Nodulation Protein L and an Antibody Fv: Questions on the Interface

The target is nodulation protein L, a bacterial protein from the family of enzymes that transfer acetyl groups. The binder is an antibody Fv, with a heavy chain (H:) and a light chain (L:). Each chain is numbered sequentially from its first residue, not by an antibody scheme.

Target sequence: MIAGDYYNAGDVTLVKDRRRAKNLLHRLNITEYRITKKAREIIKELIPDAGANLYIEPPFHCDYGYNISCGENVYFNVNCVVLDCAPVIIGSNVFFAPGVHLYTATHPLEAELRRTLESALPITIGNDCWIGGNTVICPGITIGKGCVIGAGSVVTKDIPENSLAVGNPAKVIRKLNQ

Starting design, heavy and light chains: VH: EVQLQESGPSLVKPSQTLSLTCSVTGDTISATLWSWIRKFPGNKLEYMGYIRLSGKAYYHPSLKSRISITRDTSKNQYYLQLNSVTTEDTATYYCASFLLTVWGAGTTVTVSS VL: DIVLTQSPATLSVTPGDSVSLSCRASQSVGLYLHWYQQKSHESPRLLIKYISTLMSGIPSRFSGSGSGTDFTLSINSVETEDFGMYFCQQGQSLPWTFGGGTKLEIK

Backbone model:
């Protein structure tokens, strides 16, 4: 479950857990585009450690679901991807624009090792963040509360609280008064 | 900006229950998961456990039979309860964010008759 | 439990000296090795996460290195505010554990 060293993604238990998530995601992603009671029940089963009013606009993808934690009033717009091979911890009142990708998983830089091994580092996003469309957040990143990340950004270093960051690699371009 | 502050008794008698409160200000406790750590005399640090946003907790195996970590989101607080204390539980207790990036000021608890 | 052994236990230096603090793990901790500073009457402060990533606000004279089981915290040109305790911590396997610490003190 918790991954801090390299691990085998082909392990039988991990494959089974990803299959569980895939089945729930399939059901969610074929639901009518309006949020329904059935969609909310699927999301609750997929992400049990979520606060009130988690909203996910399909399509959505995650590897496990159970490694995602979030507070209240979290919104995922269409085409978001959360590779929760390590914990993905999201605060309250966080808005993810379309196509945001949270990548906890990575492979060894050594070609021979990465053929069979991968590792994961947690991602943390504080309260009151707005993550712009098509942003990629890399393994091990912490984004402080009250941040705005500009669309198309690649976040490769931690972003301090109350910051506007943009670009690839993302840079803080000013502080926000939150 | 985010601040954590421990509160509770500084002296507890052996066999009693140690109860501590962590008050979080500058953010809500839904921002991350929350940990308890203690530092013994002699500078030995021990990770005690954490609480998830769901209210489910992890506990250090050596403490599992007598520790409880809980939260109250309406008060923006989380709590440590350690039952059946002995003098060996004398330590400075810290609350901290899950990845131990923000720490409280610490509160020293002496267990003595 | 993963045991972290820090050495030396005490390191006495003069401001301006460069020092290295060692942390050795009883088994691999991958990238999950972190360094903390604790000054008298203060809480621990995270200096370096994931072996070598310097936290915001930490002076560039601090650096971390190592892999597998052997890790080093380096301080180039120690300043008077650097004296205190230094702890390594592993986040690879629960329960998370800390090293016994290295005291950096003025000679």
């Amino acid at each position: 479950m918790i991954a801090g060293d390299y691990y085998n993604a082909g392990d039988v238990t991990l494959v089974k857990d990803r299959r569980r998530a895939k089945n729930l995601l399939h059901r969610l992603n074929i639901t009518e585009y309006r949020i329904t009671k059935k969609a909310r029940e699927i999301i609750k089963e997929l992400i049990p450690d979520a606060g009130a009013n988690l909203y996910i606009e399909p399509p959505f993808h995650c590897d496990y679901g159970y490694n995602i934690s979030c507070g209240e009033n979290v919104y995922f717009n269409v085409n978001c991807v959360v590779l929760d091979c390590a914990p993905v911890i999201i605060g309250s009142n966080v808005f993810f624009a379309p196509g945001v990708h949270l990548y906890t998983a990575t492979h060894p830089l050594e070609a021979e090792l990465r053929r069979t091994l991968e590792s994961a580092l947690p991602i943390t996003i504080g309260n009151d963040c707005w993550i712009g469309g098509n942003t990629v957040i890399c393994p091990g990143i912490t984004i402080g509360k009250g941040c705005v990340i500009g669309a198309g950004s690649v976040v490769t270093k931690d972003i301090p609280e109350n910051s506007l960051a943009v670009g690839n690699p993302a840079k803080v371009i000013r502080k926000l008064n939150q | 900006e985010v601040q954590l502050q421990e509160s509770g008794p500084s002296l507890v008698k052996p066999s009693q229950t140690l109860s501590l409160t962590c008050s979080v200000t500058g953010d809500t406790i839904s921002a991350t998961l929350w940990s308890w750590i203690r530092k013994f005399p002699g500078n030995k640090l021990e990770y005690m456990g954490y609480i998830r946003l769901s209210g489910k907790a992890y506990y250090h195996p050596s403490l599992k039979s007598r520790i409880s970590i809980t939260r109250d989101t309406s008060k923006n607080q989380y709590y440590l309860q350690l039952n059946s204390v002995t003098t060996e539980d004398t330590a400075t207790y810290y609350c901290a964010s899950f990845l131990l990036t923000v720490w409280g000021a610490g509160t020293t608890v002496t267990v003595s008759s | 439990d993963i045991v972290l052994t820090q050495s030396p236990a005490t390191l006495s230096v003069t401001p301006g000296d460069s020092v290295s603090l060692s942390c050795r793990a009883s088994q691999s901790v991958g990238l999950y090795l972190h360094w903390y500073q604790q000054k008298s009457h203060e809480s621990p402060r995270l200096l370096i996460k994931y072996i070598s990533t310097l936290m915001s606000g930490i002076p560039s004279r601090f650096s971390g290195s190592g892999s597998g089981t052997d890790f080093t915290l380096s301080i180039n040109s120690v300043e008077t505010e650097d004296f205190g305790m230094y702890f390594c911590q592993q986040g690879q396997s629960l329960p998370w554990t800390f090293g016994g610490g290295t005291k950096l003190e003025i000679k």

The site mixes strands and loops. Target Ser69, Cys70, Ile89 and Ile90 lie on strands, and the loops around them bring Asp49, Pro87, Leu121, Pro122 and Asp158. So the surface offers greasy patches beside polar and acidic spots. In the starting model the heavy chain covers Asp49, Ser69, Cys70 and Ile89, while the light chain covers Leu121, Pro122 and Asp158. Nothing here has been measured in a laboratory: the structures are modelled, and each verdict is a computed judgement of the interface. Each candidate carries one replacement and is compared with the current lead, which at the outset is the starting design.

1. I would like to ask, if you don't mind, whether H:S30N, in CDR-H1, is bad news for the binding of the binder. Prediction: No, it's good news, and the candidate becomes the current lead. H:Ser30 hydrogen-bonds to target Ser92. H:Asn30 shows only light contact with a ring of residues that includes Gly71, Glu72, Ser92 and Asn127. Asparagine is larger and still polar, which perhaps suits these surroundings, but such faint contacts do not really explain the gain.

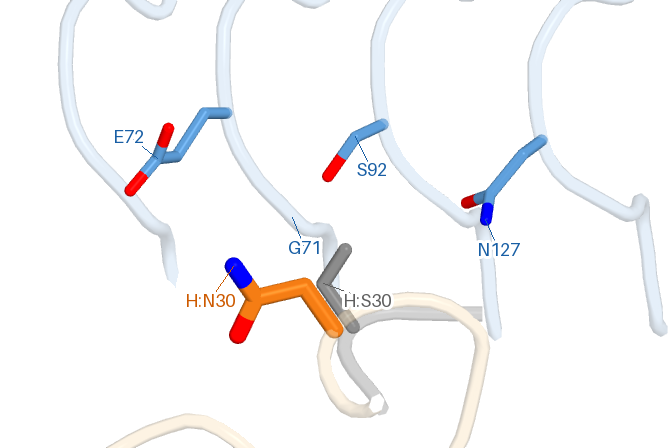
H:S30N in close-up, with the old side chain gray, the new one orange, and target Gly71, Glu72, Ser92 and Asn127 blue. These views use one predicted model apiece and draw its polar contacts as dashes; the text goes by what most predictions agree on, which may be fewer bonds.

2. What happens to affinity for the target when L:Y50W is introduced into CDR-L2? Prediction: Affinity falls, and by a lot, so the lead keeps its tyrosine. L:Tyr50 lies against target Leu121, Pro122 and Gly140. With tryptophan the model no longer places the interface with confidence, so there are no new contacts to read. Both side chains are aromatic; the extra bulk of tryptophan may be what this spot cannot accept.

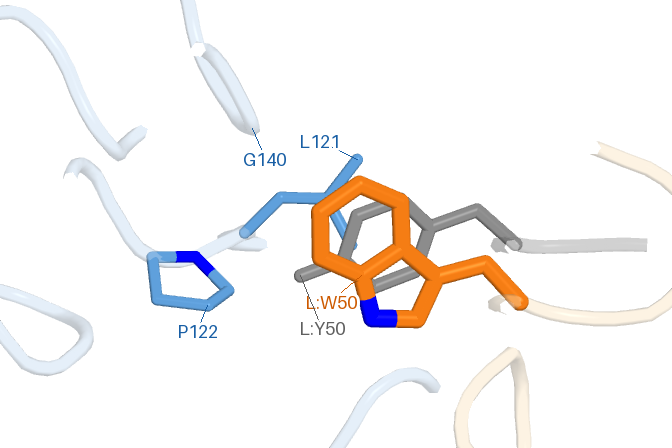
L:Y50W in close-up, with target Leu121, Pro122 and Gly140.

3. Evaluate the effect of H:R52W, in CDR-H2, on the affinity of the binder for the target. What do you expect? Prediction: Affinity decreases sharply, and the replacement is not kept. H:Arg52 rests against target Asp49, a positive side chain beside a negative one. Tryptophan carries no charge to offer Asp49, a likely part of the trouble. The binding pose itself becomes uncertain in the model, so no replacement contact can be named.

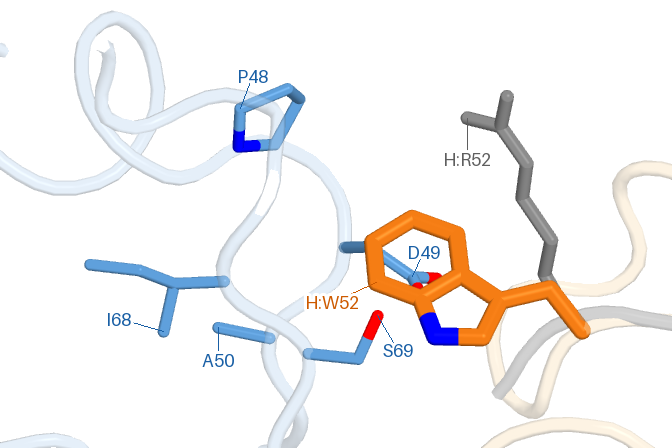
H:R52W laid onto the earlier design's pose, with target Pro48, Asp49, Ala50, Ile68 and Ser69.

4. Is H:L99M, a swap of one greasy side chain for another in CDR-H3, bad news for binding? Prediction: Yes, it's very bad news, and the current lead stands. H:Leu99 sits against target Pro122. With methionine the model loses its confident placement of the binder. Both side chains are nonpolar and similar in size, so polarity cannot be the reason. Perhaps the shape of leucine matters here, though the contacts cannot confirm it.

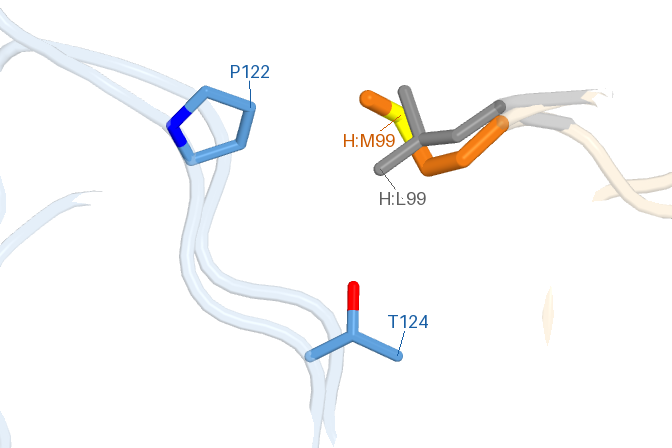
H:L99M in close-up, with target Pro122 and Thr124.

5. What happens to affinity for the target when L:Y32Q is introduced into CDR-L1? Prediction: Affinity rises, by a large margin, and this candidate becomes the current lead. L:Tyr32 touches target Ala3, Gly4, Leu121 and Pro122, and its side chain hydrogen-bonds to the backbone of Ala120. L:Gln32 keeps that hydrogen bond and the contact with Leu121 but gives up the rest. Glutamine is polar enough to hold the bond without an aromatic ring; why fewer contacts should score so much better, the model does not show.

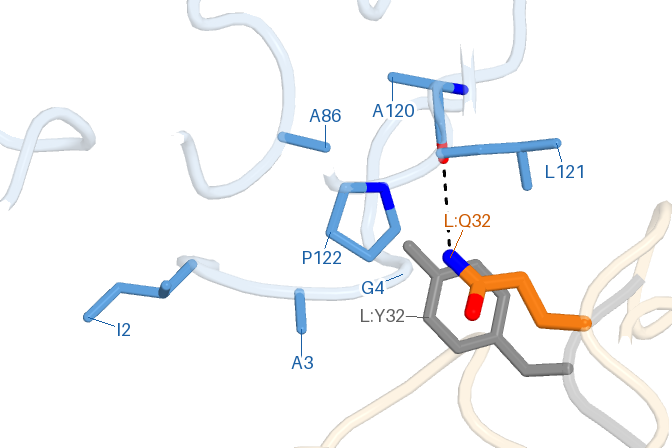
L:Y32Q in close-up, with target Ile2, Ala3, Gly4, Ala86, Ala120, Leu121 and Pro122.

6. Evaluate the effect of H:L53Q, in CDR-H2, on the affinity of the binder for the target. Prediction: No discernible effect on affinity, so the lead keeps leucine. H:Leu53 covers target Ser69 and Cys70, and its backbone hydrogen-bonds to Asp49. H:Gln53 still covers Ser69 and Cys70, and adds hydrogen bonds to Ser69 and to the backbone of Ile90. Meanwhile its own backbone bond to Asp49 goes, and neighbours H:Arg52 and H:Ser54 lose contacts with that same residue. The polar gains and the losses at Asp49 may roughly cancel.

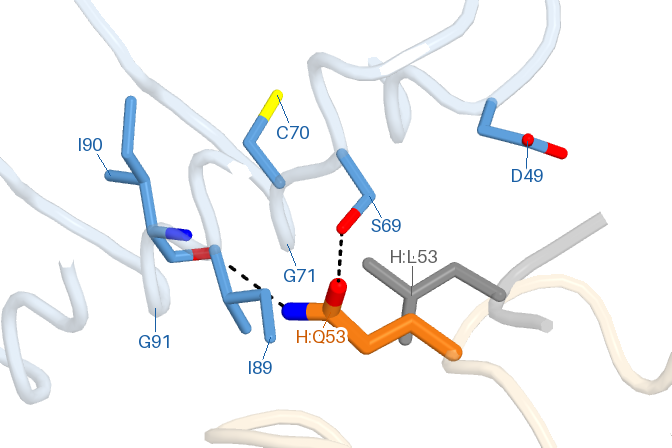
H:L53Q in close-up, with target Asp49, Ser69, Cys70, Gly71, Ile89, Ile90 and Gly91.

7. Back to CDR-L2: may I ask whether L:Y50L is bad news for the binder? Prediction: Yes, it's bad news, and severely so; the replacement is dropped. L:Tyr50 covers target Leu121, Pro122 and Gly140. Leucine is greasy too, yet the model cannot settle on a confident pose with it. Leucine lacks the aromatic ring, and the loss of that broad, flat surface may be what costs the binder here.

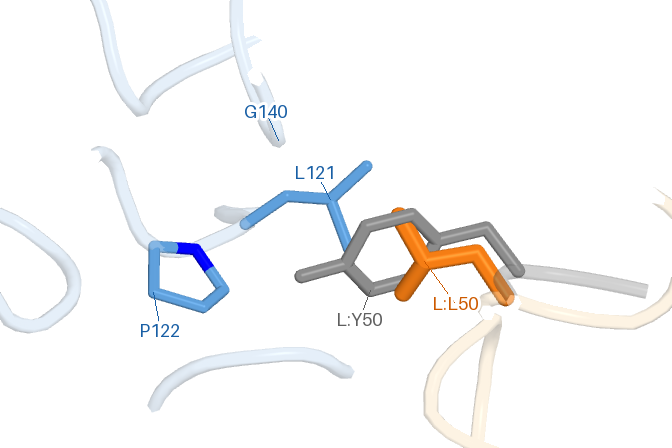
L:Y50L in close-up, with target Leu121, Pro122 and Gly140.

8. What happens to affinity for the target when H:L99I is introduced into CDR-H3? Prediction: Affinity falls, plainly though not drastically, and the current lead is unchanged. H:Leu99 lies against target Pro122. H:Ile99 loses that contact and only grazes Thr142. Leucine and isoleucine have the same size and greasiness but branch differently, so shape is again the likeliest explanation.

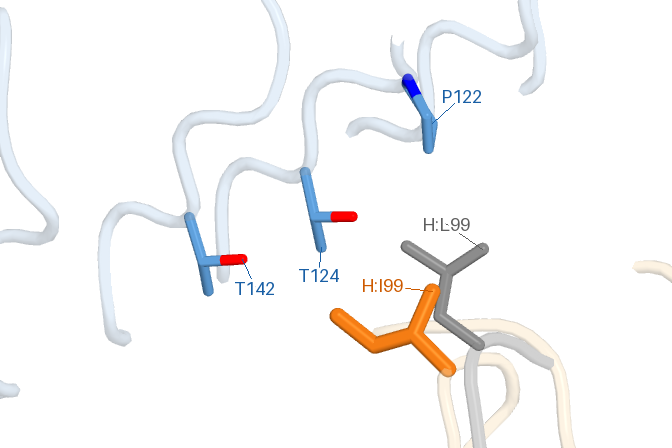
H:L99I in close-up, with target Pro122, Thr124 and Thr142.

9. Evaluate the effect of H:L53F, in CDR-H2, on the affinity of the binder for the target. Prediction: Affinity increases, a clear gain, and phenylalanine enters the current lead. H:Leu53 covers target Ser69 and Cys70. H:Phe53 covers both and also reaches Asp49 and Gly71, while the backbone bond to Asp49 stays. Nearby, H:Leu33 now touches Ser69 and the backbone of H:Asn30 hydrogen-bonds to Ser92. The larger aromatic side chain probably helps by covering more surface.

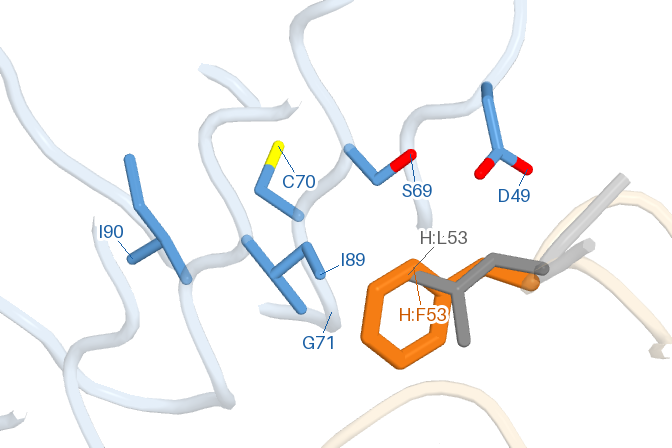
H:L53F in close-up, with target Asp49, Ser69, Cys70, Gly71, Ile89 and Ile90.

10. Would L:Y50K, which puts a positive charge into CDR-L2, be bad news for binding? Prediction: Yes, it's very bad news, and tyrosine stays in the lead. L:Lys50 forms a salt bridge with target Asp158 and hydrogen-bonds to the backbone of Gly140. But the contacts of L:Tyr50 with Leu121 and Pro122 vanish. A charged side chain is a poor substitute against greasy residues, and the new salt bridge apparently does not repay the loss.

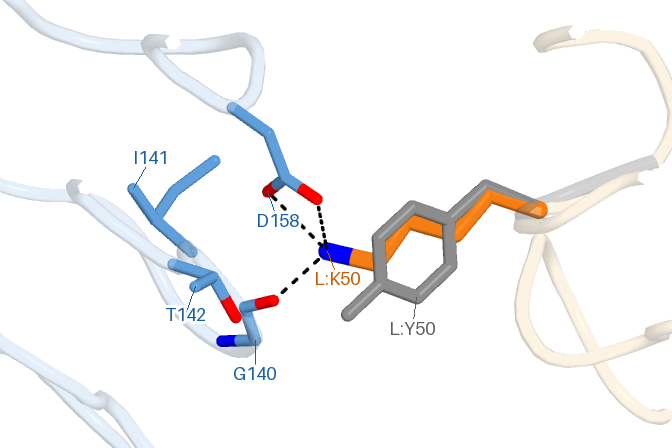
L:Y50K in close-up, with the old binder laid onto the new pose and target Gly140, Ile141, Thr142 and Asp158 drawn.

11. What happens to affinity for the target when H:F98D is introduced into CDR-H3? Prediction: Affinity falls steeply, and the candidate is set aside. H:Phe98 presses on target Pro87 and Ile89, a greasy pair. With aspartate the model finds no pose it can trust. A negative charge has little to gain beside proline and isoleucine, which probably accounts for the loss.

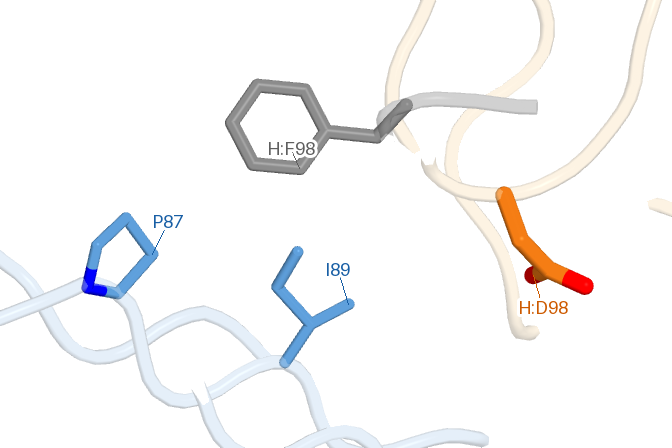
H:F98D in close-up, with target Pro87 and Ile89.

12. Evaluate the effect of H:L33G, in CDR-H1, on the affinity of the binder for the target. Prediction: Affinity decreases greatly, and leucine remains in the lead. H:Leu33 contacts target Ser69 and Ile89. Glycine has no side chain to fill that space, and the predicted placement of the binder loses its certainty. Losing the greasy surface that faced Ile89 is the likely reason.

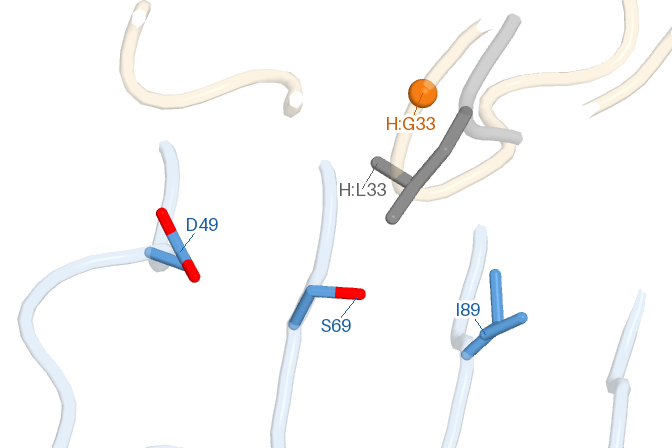
H:L33G in close-up, with target Asp49, Ser69 and Ile89.

13. And is H:L33I, a much gentler replacement at the same position, bad news for the binder? Prediction: Yes, it's bad news, though less so than glycine, and it is not carried forward. H:Ile33 keeps the contact with target Ile89 but loses Ser69. Around it, H:Arg52 gains a hydrogen bond to Ser69 and H:Phe53 gains contact with Ile89, yet the prediction still worsens. Isoleucine is as greasy as leucine, so its different shape may be at fault.

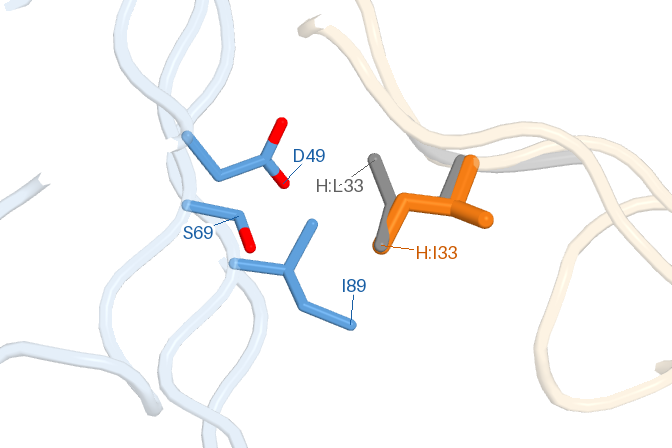
H:L33I in close-up, with target Asp49, Ser69 and Ile89.

14. What happens to affinity for the target when H:R52N is introduced into CDR-H2? Prediction: Affinity falls, clearly but not drastically, and arginine stays. H:Asn52 still touches target Asp49, as H:Arg52 does. H:Phe53 gains contact with Ile89, while H:Leu33 loses Ser69. Asparagine is polar but uncharged, so the missing positive charge beside Asp49 is a reasonable suspect.

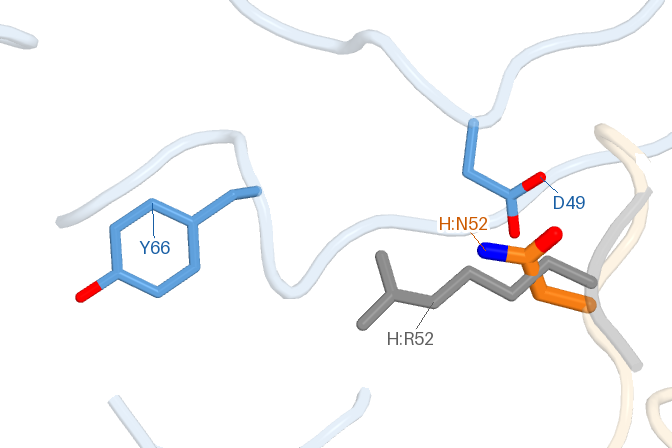
H:R52N in close-up, with target Asp49 and Tyr66.

The best candidate overall is therefore the lead set by H:L53F, which also carries H:S30N and L:Y32Q. It is predicted to be far better than the starting design, with a confidently modelled interface.

Final design, heavy and light chains: VH: EVQLQESGPSLVKPSQTLSLTCSVTGDTINATLWSWIRKFPGNKLEYMGYIRFSGKAYYHPSLKSRISITRDTSKNQYYLQLNSVTTEDTATYYCASFLLTVWGAGTTVTVSS VL: DIVLTQSPATLSVTPGDSVSLSCRASQSVGLQLHWYQQKSHESPRLLIKYISTLMSGIPSRFSGSGSGTDFTLSINSVETEDFGMYFCQQGQSLPWTFGGGTKLEIK

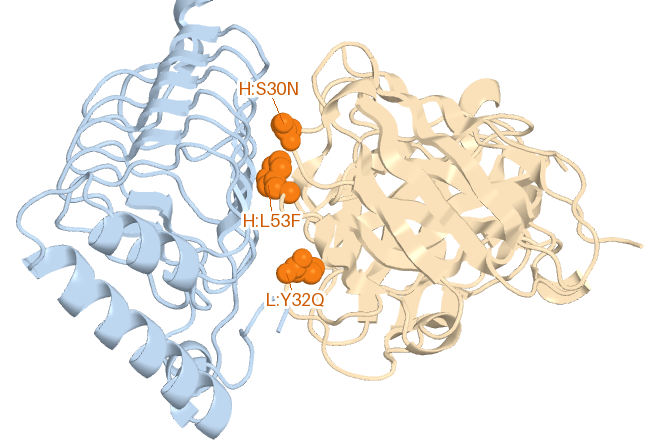
The whole final complex, target pale blue and binder pale orange, with the side chains that differ from the start as orange spheres.

What does this target want from a binder? The predictions favor a greasy heavy-chain core over target Ser69, Cys70 and Ile89. Position H:33 wants leucine: glycine does far worse, and isoleucine also loses. H:53 tolerates glutamine but gains from phenylalanine, so size and aromatic surface seem to pay there. H:98 holds phenylalanine against Pro87 and Ile89, and a negative charge is to be avoided. H:99 wants leucine near Pro122, since even methionine and isoleucine fail to replace it.

Beside Asp49, H:52 favors arginine over both uncharged alternatives tried. On the light chain, L:50 wants tyrosine against Leu121 and Pro122: tryptophan, leucine and lysine all do far worse, so neither greasiness, nor an aromatic ring, nor a positive charge is enough alone. At L:32 glutamine is strongly favored over tyrosine, and at H:30 asparagine over serine, though the contacts explain neither gain well. L:Lys49, which forms a salt bridge with Asp158, and H:Ser54, which hydrogen-bonds to Asp49, were never varied, so their importance is only suggested by the model. The broad lesson, still a prediction, is to keep well-shaped greasy side chains over the greasy patches, keep positive charge for the acidic spots, and not assume that a similar side chain will do the same job.